Shaping a nanobody against ribosomal protein uL29

The starting design is a 124-residue nanobody that sits against a largely helical surface of the bacterial large ribosomal subunit protein uL29. Nothing here was measured: structures and outcomes alike come from computer prediction.

Target sequence: MAFTKKVKQVYQNMTIEELKKELDKLTKEYISMNIQKSVKAPDNPMKIRNTRRLIALIKTLIREKELGIRK

Starting nanobody: QVQLQESGGGLEQAGDSLRLSCAASGLPSYYLSSGWFRQAPGKEREFVAYINTVLYDEYYTNSVKGRFTISRDNAKNTVYLQMNSLKPEDTAVYYCARGKSAVFDSDEGGYDYWGQGTQVTVSS

Structure prediction before any mutation:
Amino acid sequence: MAFTKKVKQVYQNMTIEELKKELDKLTKEYISMNIQKSVKAPDNPMKIRNTRRLIALIKTLIREKELGIRK
Amino acid sequence: QVQLQESGGGLEQAGDSLRLSCAASGLPSYYLSSGWFRQAPGKEREFVAYINTVLYDEYYTNSVKGRFTISRDNAKNTVYLQMNSLKPEDTAVYYCARGKSAVFDSDEGGYDYWGQGTQVTVSS
Repeated sequence: MAFTKKVKQVYQNMTIEELKKELDKLTKEYISMNIQKSVKAPDNPMKIRNTRRLIALIKTLIREKELGIRK
Repeated sequence: QVQLQESGGGLEQAGDSLRLSCAASGLPSYYLSSGWFRQAPGKEREFVAYINTVLYDEYYTNSVKGRFTISRDNAKNTVYLQMNSLKPEDTAVYYCARGKSAVFDSDEGGYDYWGQGTQVTVSS
């Protein structure tokens, strides 16, 4: 699933602190899903991939805000 | 002002269906998740259903799986709960809630905005 402009704008409007809190939650969920995958097939098999992609987006936005490239 | 307004509650017979709606106004676009909770008399408020618009996750408490369906109309900023095969134990005040995170949370603390509630009563 590709993230739409609207979804990207939602995260762009978050503060660095809000993005870091969301990143922490998503990272924990991602680890949990990978552990569960070794035991049973996930109910939504694309969720692991989409969660990883969302983590990557958020990391990029945090980095950009820290460097002053993005407000 | 952010306002969540539930509607569609009422008195139903066991086995009937009912659809609840929750319209949001003034809600910032980054409120990505929606939940339904319910509170029966003398009991704690409990999680019922969840949906988010980023990962397209849906979760349901076990007692409603297969009977209730959560959905969302993003154009209307409205969340629905379709309640089929109603049982007397579904009798409760139903609350809608909105949260920021795309990660599922069955805890009330994961949600920042709440409606006033709508009563659903199911007689046997």

Numbering runs sequentially along each chain, not by an antibody scheme. In CDR1, binder Y30 and L32 rest on target V10. In CDR2, binder V54, L55 and Y56 meet target V7, L54, N50 and M1, while binder D57 and Y59 engage target K47. In CDR3, binder K100 pairs with target E18, binder S101 and A102 hydrogen-bond to target E22, and binder V103 lies against target K25 and L26. Each variant changes the best nanobody so far, called the template, and is compared with it.

The first variant combines V54Y and L55T, replacing the residues against target V7, L54 and N50. Predicted affinity is much lower. No reliable binding arrangement emerges; the tyrosine may crowd the helices, or threonine may offer too little nonpolar surface.

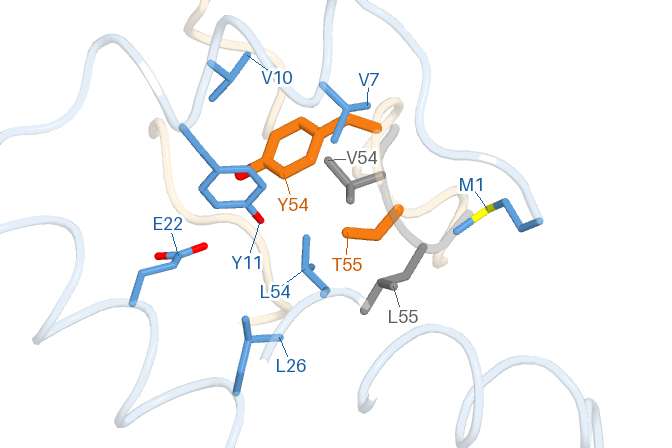
V54Y and L55T near target V7 and L54, with old side chains gray, new ones orange and target residues blue. Here and below, any dashes link polar atoms that lie close in one sampled model; the text goes by what most predictions agree on, which may be fewer bonds.

V54I and Y56F alter the valine against target V7 and L54 and the tyrosine against target M1. The pair is expected to enhance affinity and becomes the template. The new residues keep target V7 and M1, respectively, while binder L32 gains target K6 and V7, and binder K100 gains target M14. A more hydrophobic loop plausibly suits this nonpolar patch, though neither change can be credited alone.

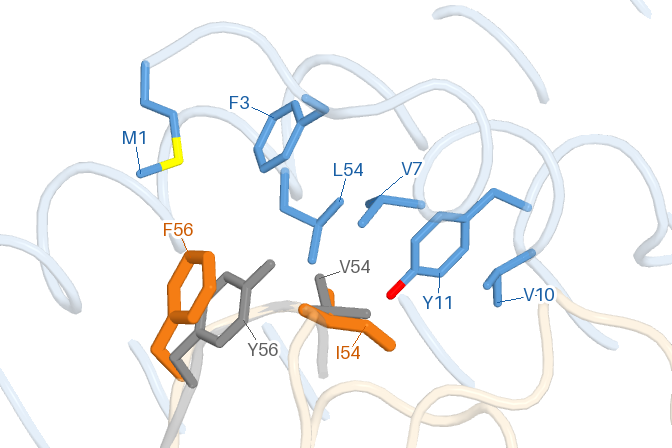
V54I and Y56F near target M1, F3, V7 and L54.

L55V shortens the leucine beside target N50, and D57N neutralizes the aspartate paired with target K47. The calculation strongly disfavors this variant. Its placement becomes uncertain, perhaps because asparagine cannot form the salt bridge, although valine may contribute.

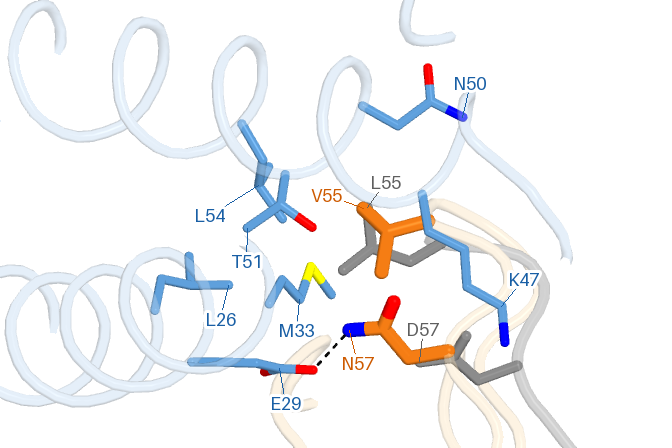
L55V and D57N near target K47, N50 and L54.

A102V enlarges an alanine whose backbone hydrogen-bonds to target E22. It comes out far behind in the prediction. The nanobody has no dependable position, suggesting little room for a branched side chain where the backbone approaches so closely.

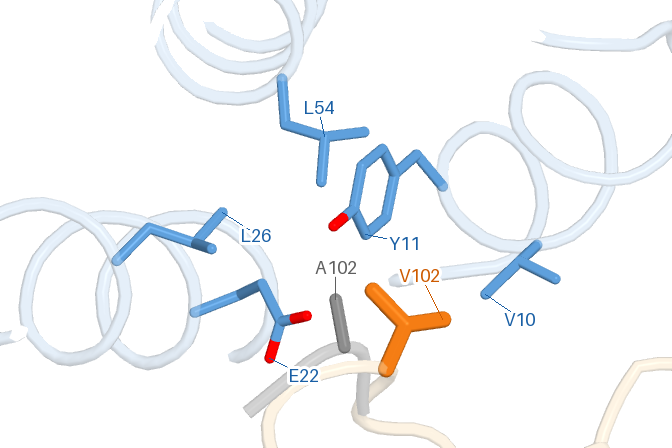
A102V near target Y11, E22 and L26.

Y30V, L32F and L55V come together. In the template, the tyrosine touches target Q9, V10 and N13, and the leucines touch target K6 and V7, and N50, respectively. The result is a poorer predicted binder. Binder V30 meets target N13 and M14, binder F32 meets target V10 and Y11, and binder V55 only grazes target N50 and L54. CDR1 appears to slide along the helix, but the changes cannot be separated.

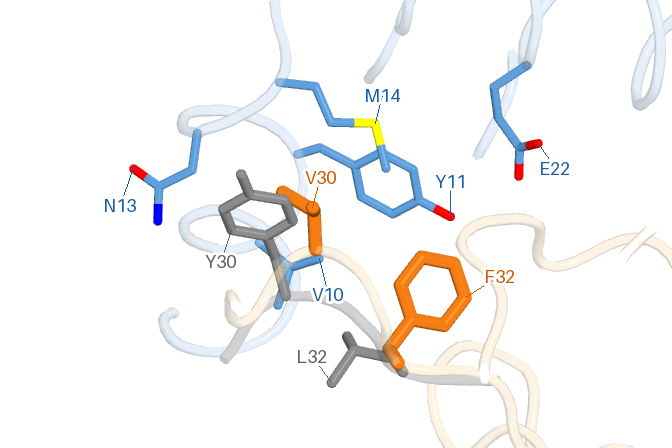
Y30V and L32F near target V10, Y11, N13 and M14, with the old binder laid onto the new pose.

E108D shortens a CDR3 glutamate that has no lasting contact with the target. This is expected to reduce affinity sharply. The aspartate makes no steady contact either, and although binder K100 loses target M14, the contacts do not explain so large an effect.

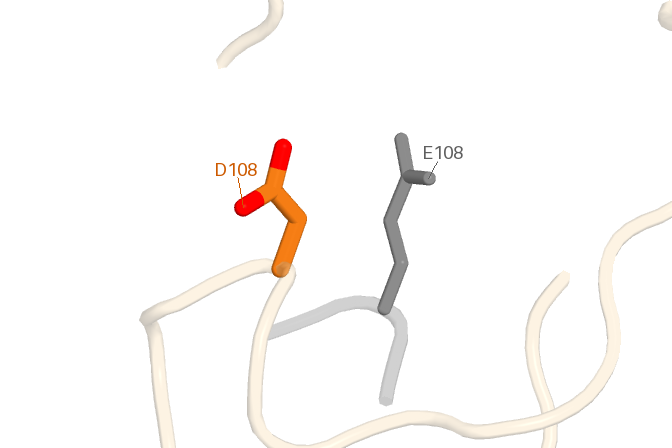
E108D, with no target residue close enough to draw.

L32F and V103T replace the leucine on target K6 and V7 and the valine on target K25 and L26. Predicted affinity is lower. The phenylalanine again meets target V10 and Y11 instead, and the threonine keeps only target K25. Either a shifted CDR1 or a polar hydroxyl near target L26 could be responsible.

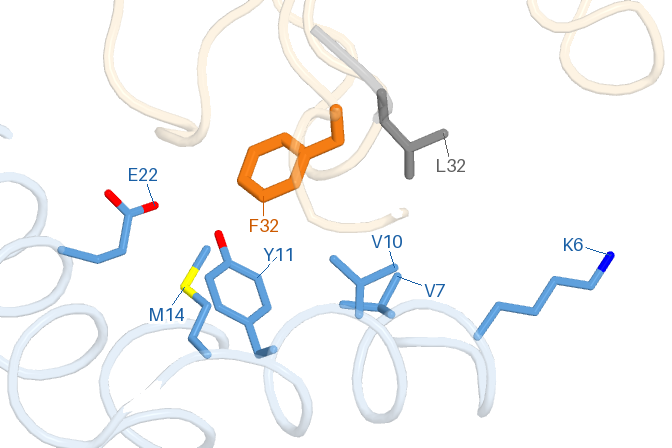
L32F near target K6, V7, V10 and Y11.

D105S removes a CDR3 charge that does not steadily engage the target. Predicted affinity is about the same, and the template stays. Serine also remains free of the target, and binder L55 gains target L54. The charge seems dispensable here.

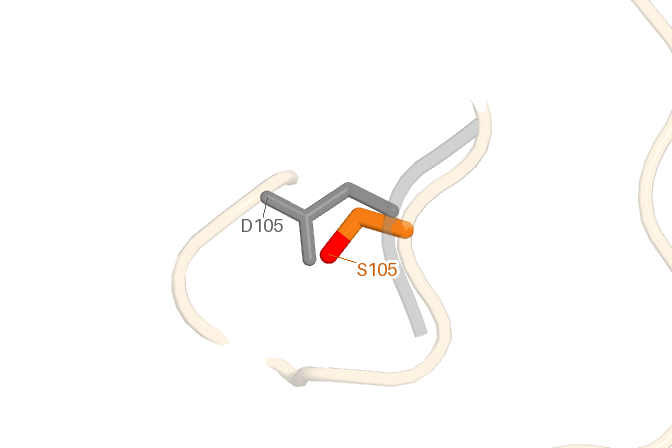
D105S, with no target residue close enough to draw.

Y30H and L32N put more polar groups in place of the tyrosine on target Q9, V10 and N13 and the leucine on target K6 and V7. The pair comes out behind in the prediction. Histidine reaches target V10 and M14, while asparagine merely brushes target V10. Polar side chains probably cover these valines less well.

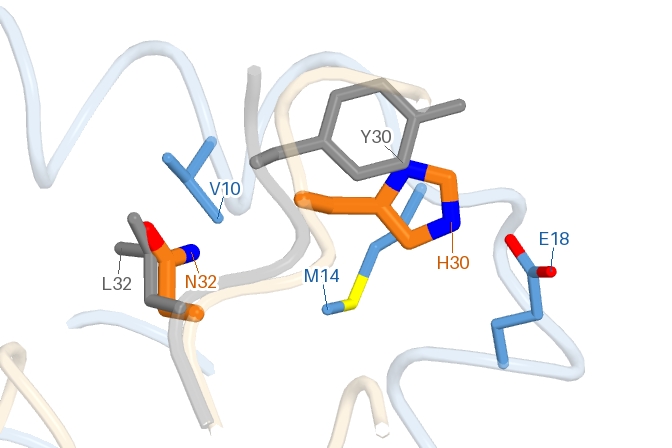
Y30H and L32N near target V10 and M14, with the old binder laid onto the new pose.

L32W alone replaces the leucine beside target K6 and V7. It is a much poorer predicted binder. Tryptophan spreads over target V7, V10 and Y11, but binder Y30 loses target N13. The large ring may disturb its neighbors, so broader contact need not mean better fit.

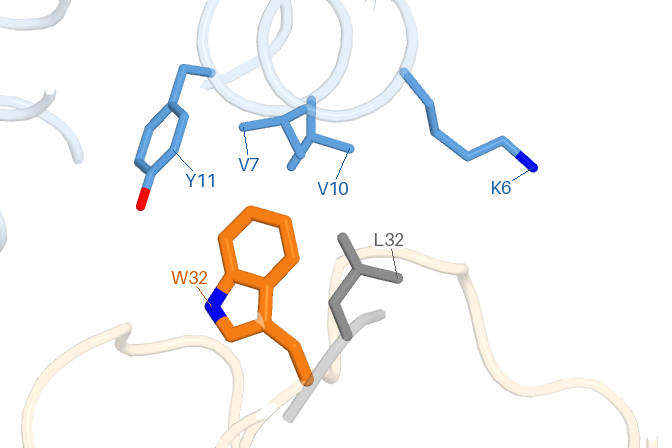
L32W near target K6, V7, V10 and Y11.

T53I replaces a threonine that grazes target V7, while I54V and F56Y restore the starting residues beside target V7 and M1. The calculation disfavors the combination. Binder V54 touches target F3, V7 and L54, but binder I53 and Y56 find no steady partner. Undoing the earlier hydrophobic changes may account for the loss, though T53I confounds the test.

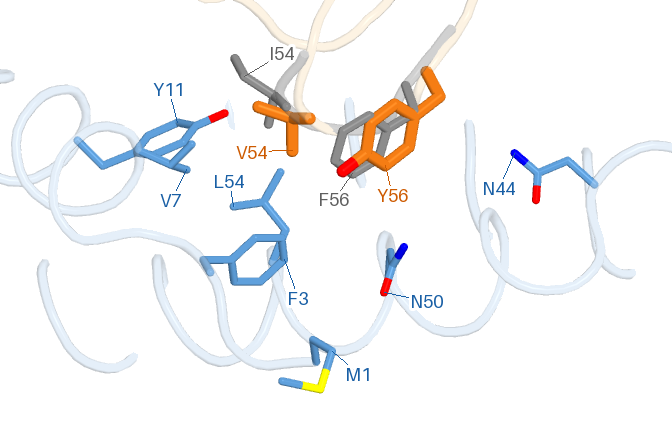
I54V and F56Y near target M1, F3, V7 and L54.

S29A, T53I and F56Y alter residues that touch target K6, V7 (lightly) and M1, respectively. Predicted affinity falls. The alanine loses target K6, the other two contacts persist, and binder K100 loses target M14. The lost contacts may matter, but no single change is isolated.

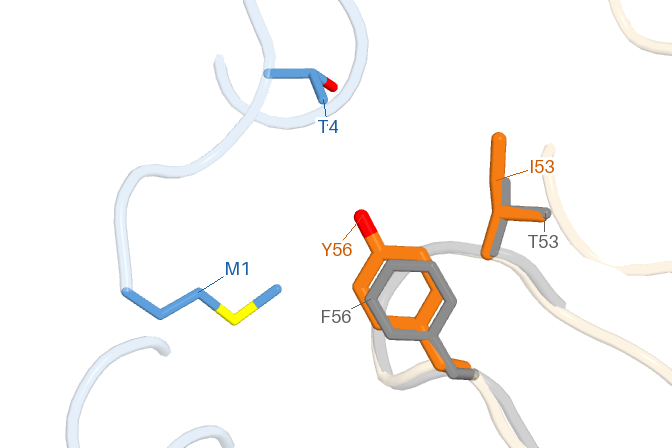
F56Y and T53I near target M1 and T4.

S101L replaces the serine that hydrogen-bonds to target E22. The change is expected to reduce affinity greatly. No convincing complex forms, probably because leucine sets a bulky hydrocarbon beside a carboxylate and has no hydroxyl to offer it.

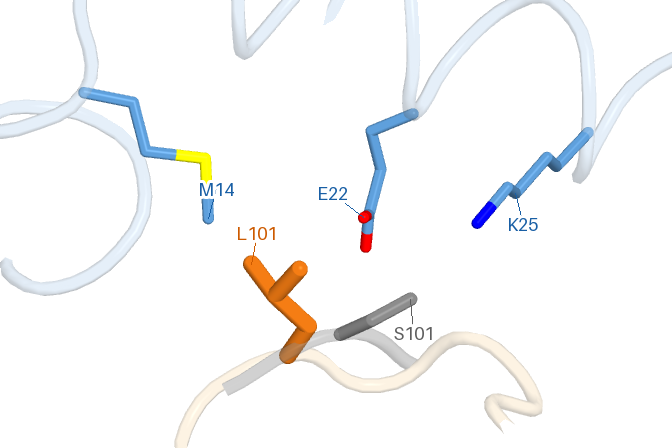
S101L near target M14, E22 and K25.

F56Y, D57S and A102M change residues that engage target M1, K47 and E22, respectively. This variant falls far behind in the prediction. Methionine keeps the backbone bond and reaches target V10 and Y11, and binder D105 pairs with target K25, but binder Y56 and S57 lose their contacts and binder L55 leaves target N50. The gains in CDR3 apparently cannot offset a loosened CDR2.

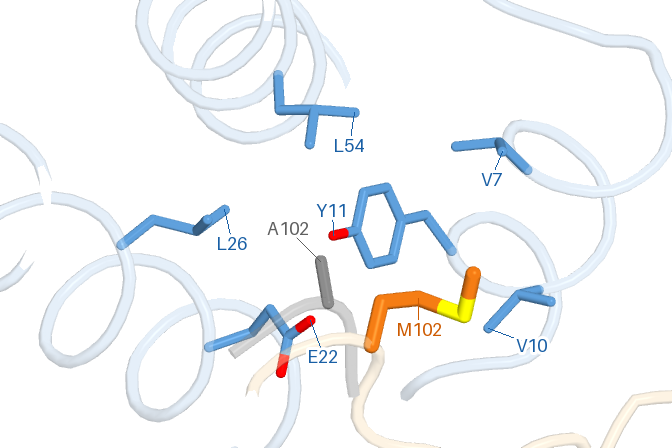
A102M near target V10, Y11 and E22.

Y30I removes the ring that spans target Q9, V10 and N13. It is disfavored by the calculation. Isoleucine keeps only target V10, and binder L32 and I54 both lose target V7. The tyrosine thus seems to help position its neighbors as well as cover the helix.

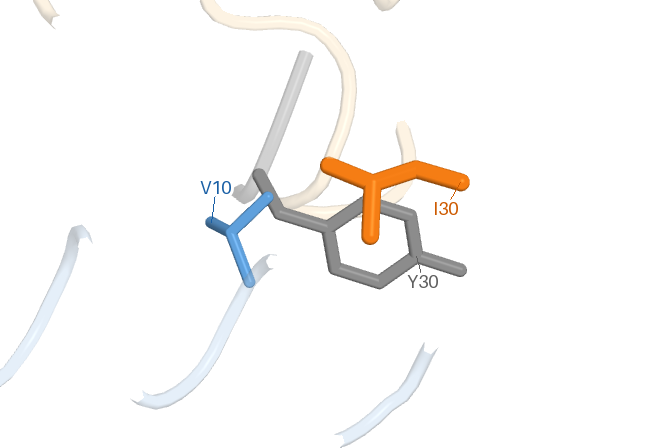
Y30I near target V10, with the old binder laid onto the new pose.

A102F puts a ring on the residue whose backbone binds target E22. Predicted affinity is far lower. As with valine, the nanobody cannot be placed reliably, which again suggests a tight space best suited to alanine.

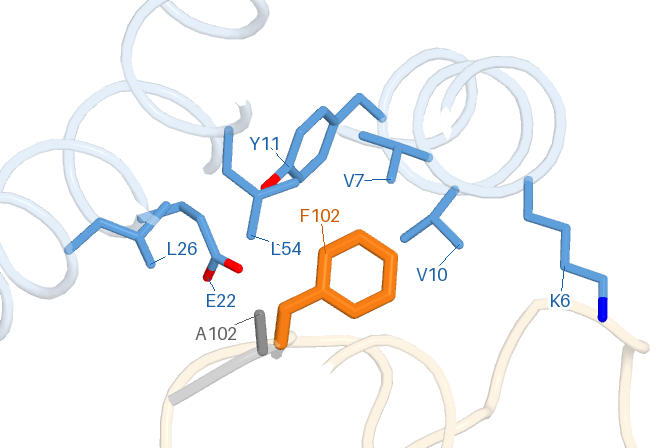
A102F near target V10, Y11, E22 and L26.

P28E, Y31L and E108D alter three residues without steady target contacts. The variant is a better predicted binder and becomes the template. Binder E28 touches and hydrogen-bonds to target N13, binder Y30 leaves that residue and gains target K6 and V7, and binder L32 trades target K6 for Y11. Binder L31 and D108 make no lasting contact. The new hydrogen bond is a plausible cause, but is not isolated. E108D, so costly alone in the prediction, is carried along, suggesting that its effect depends on context.

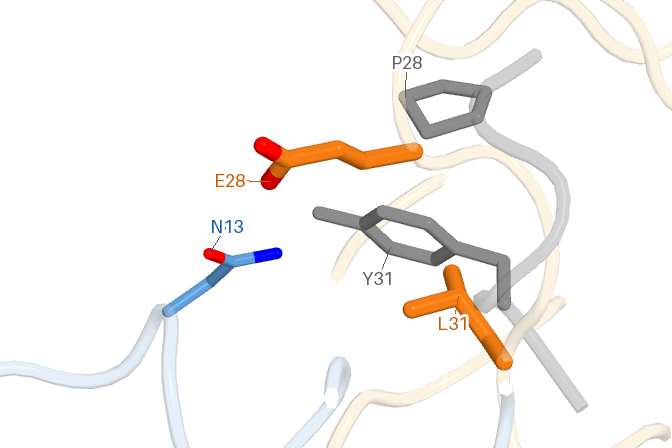
P28E and Y31L near target N13.

E28D shortens the glutamate bonded to target N13. With it, I54G strips the side chain from an isoleucine that now touches target F3 and V7 and makes a backbone hydrogen bond to target N50. The calculation heavily disfavors the pair. Both new residues only skim their partners, both hydrogen bonds vanish, and binder L55 and F56 lose target K47 and N44, respectively. Aspartate may be too short, and glycine probably leaves a gap and a floppier loop.

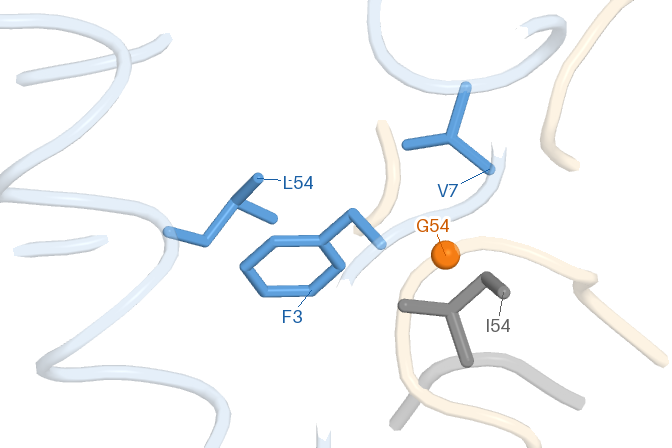
I54G near target F3, V7 and L54.

S34D adds a charge at the end of CDR1, where the serine has no steady target contact. It comes out ahead in the prediction and becomes the template. The aspartate has no steady contact either, yet binder L31 gains target V10 and binder V103 gains target E29. The effect may be indirect, through loop shape; the contacts do not establish how.

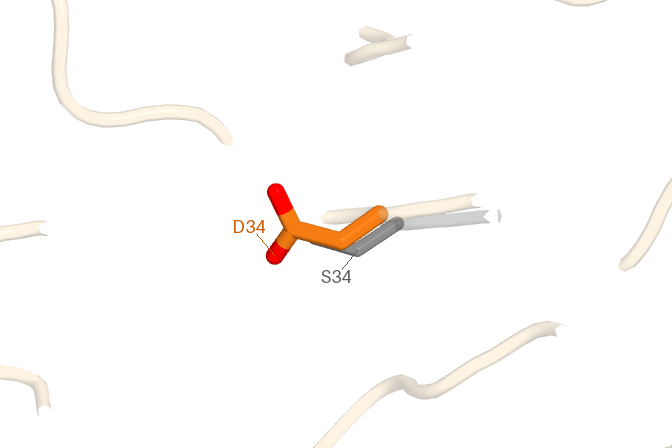
S34D, with no target residue close enough to draw.

This is the best design overall, carrying P28E, Y31L, S34D, V54I, Y56F and E108D. Its predicted affinity is far higher than that of the start, and its interface is modelled with confidence.

Final nanobody: QVQLQESGGGLEQAGDSLRLSCAASGLESYLLSDGWFRQAPGKEREFVAYINTILFDEYYTNSVKGRFTISRDNAKNTVYLQMNSLKPEDTAVYYCARGKSAVFDSDDGGYDYWGQGTQVTVSS

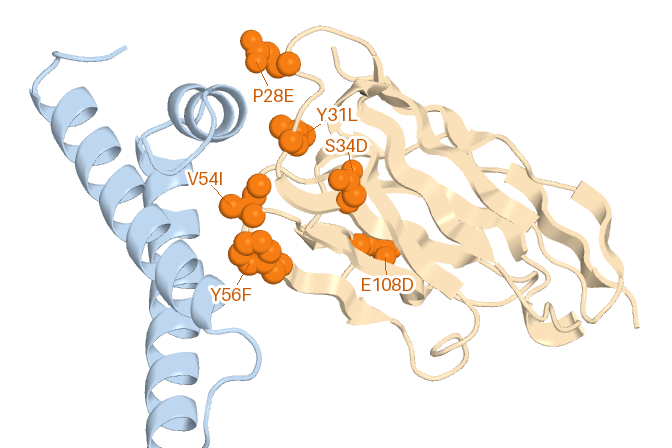
The final complex, with the target pale blue, the binder pale orange and side chains that differ from the start as orange spheres.

For this target, the predictions favor a hydrophobic center with polar anchors around it. The target surface formed by F3, V7, V10, Y11 and L54 is best covered by tyrosine at binder position 30, leucines at 31, 32 and 55, and isoleucine at 54, with phenylalanine at 56 lying against target N44 and M46. Around it, binder E28 reaches target N13, binder D57 and Y59 hold target K47, and binder K100 pairs with target E18. Target E22 favors a small hydrogen-bonding residue at binder 101 and alanine at 102, while binder V103 supplies nonpolar surface for target K25 and L26.

The clearest things to avoid are leucine at binder 101, added bulk at 102, tryptophan at 32 and loss of the tyrosine at 30. Combined changes also argue, less directly, against phenylalanine or asparagine at 32, tyrosine or glycine at 54, shortening 55 and removing the charge at 57. Binder positions without steady target contact, such as 34 and 108, can still shift predicted affinity and need judging in each new template.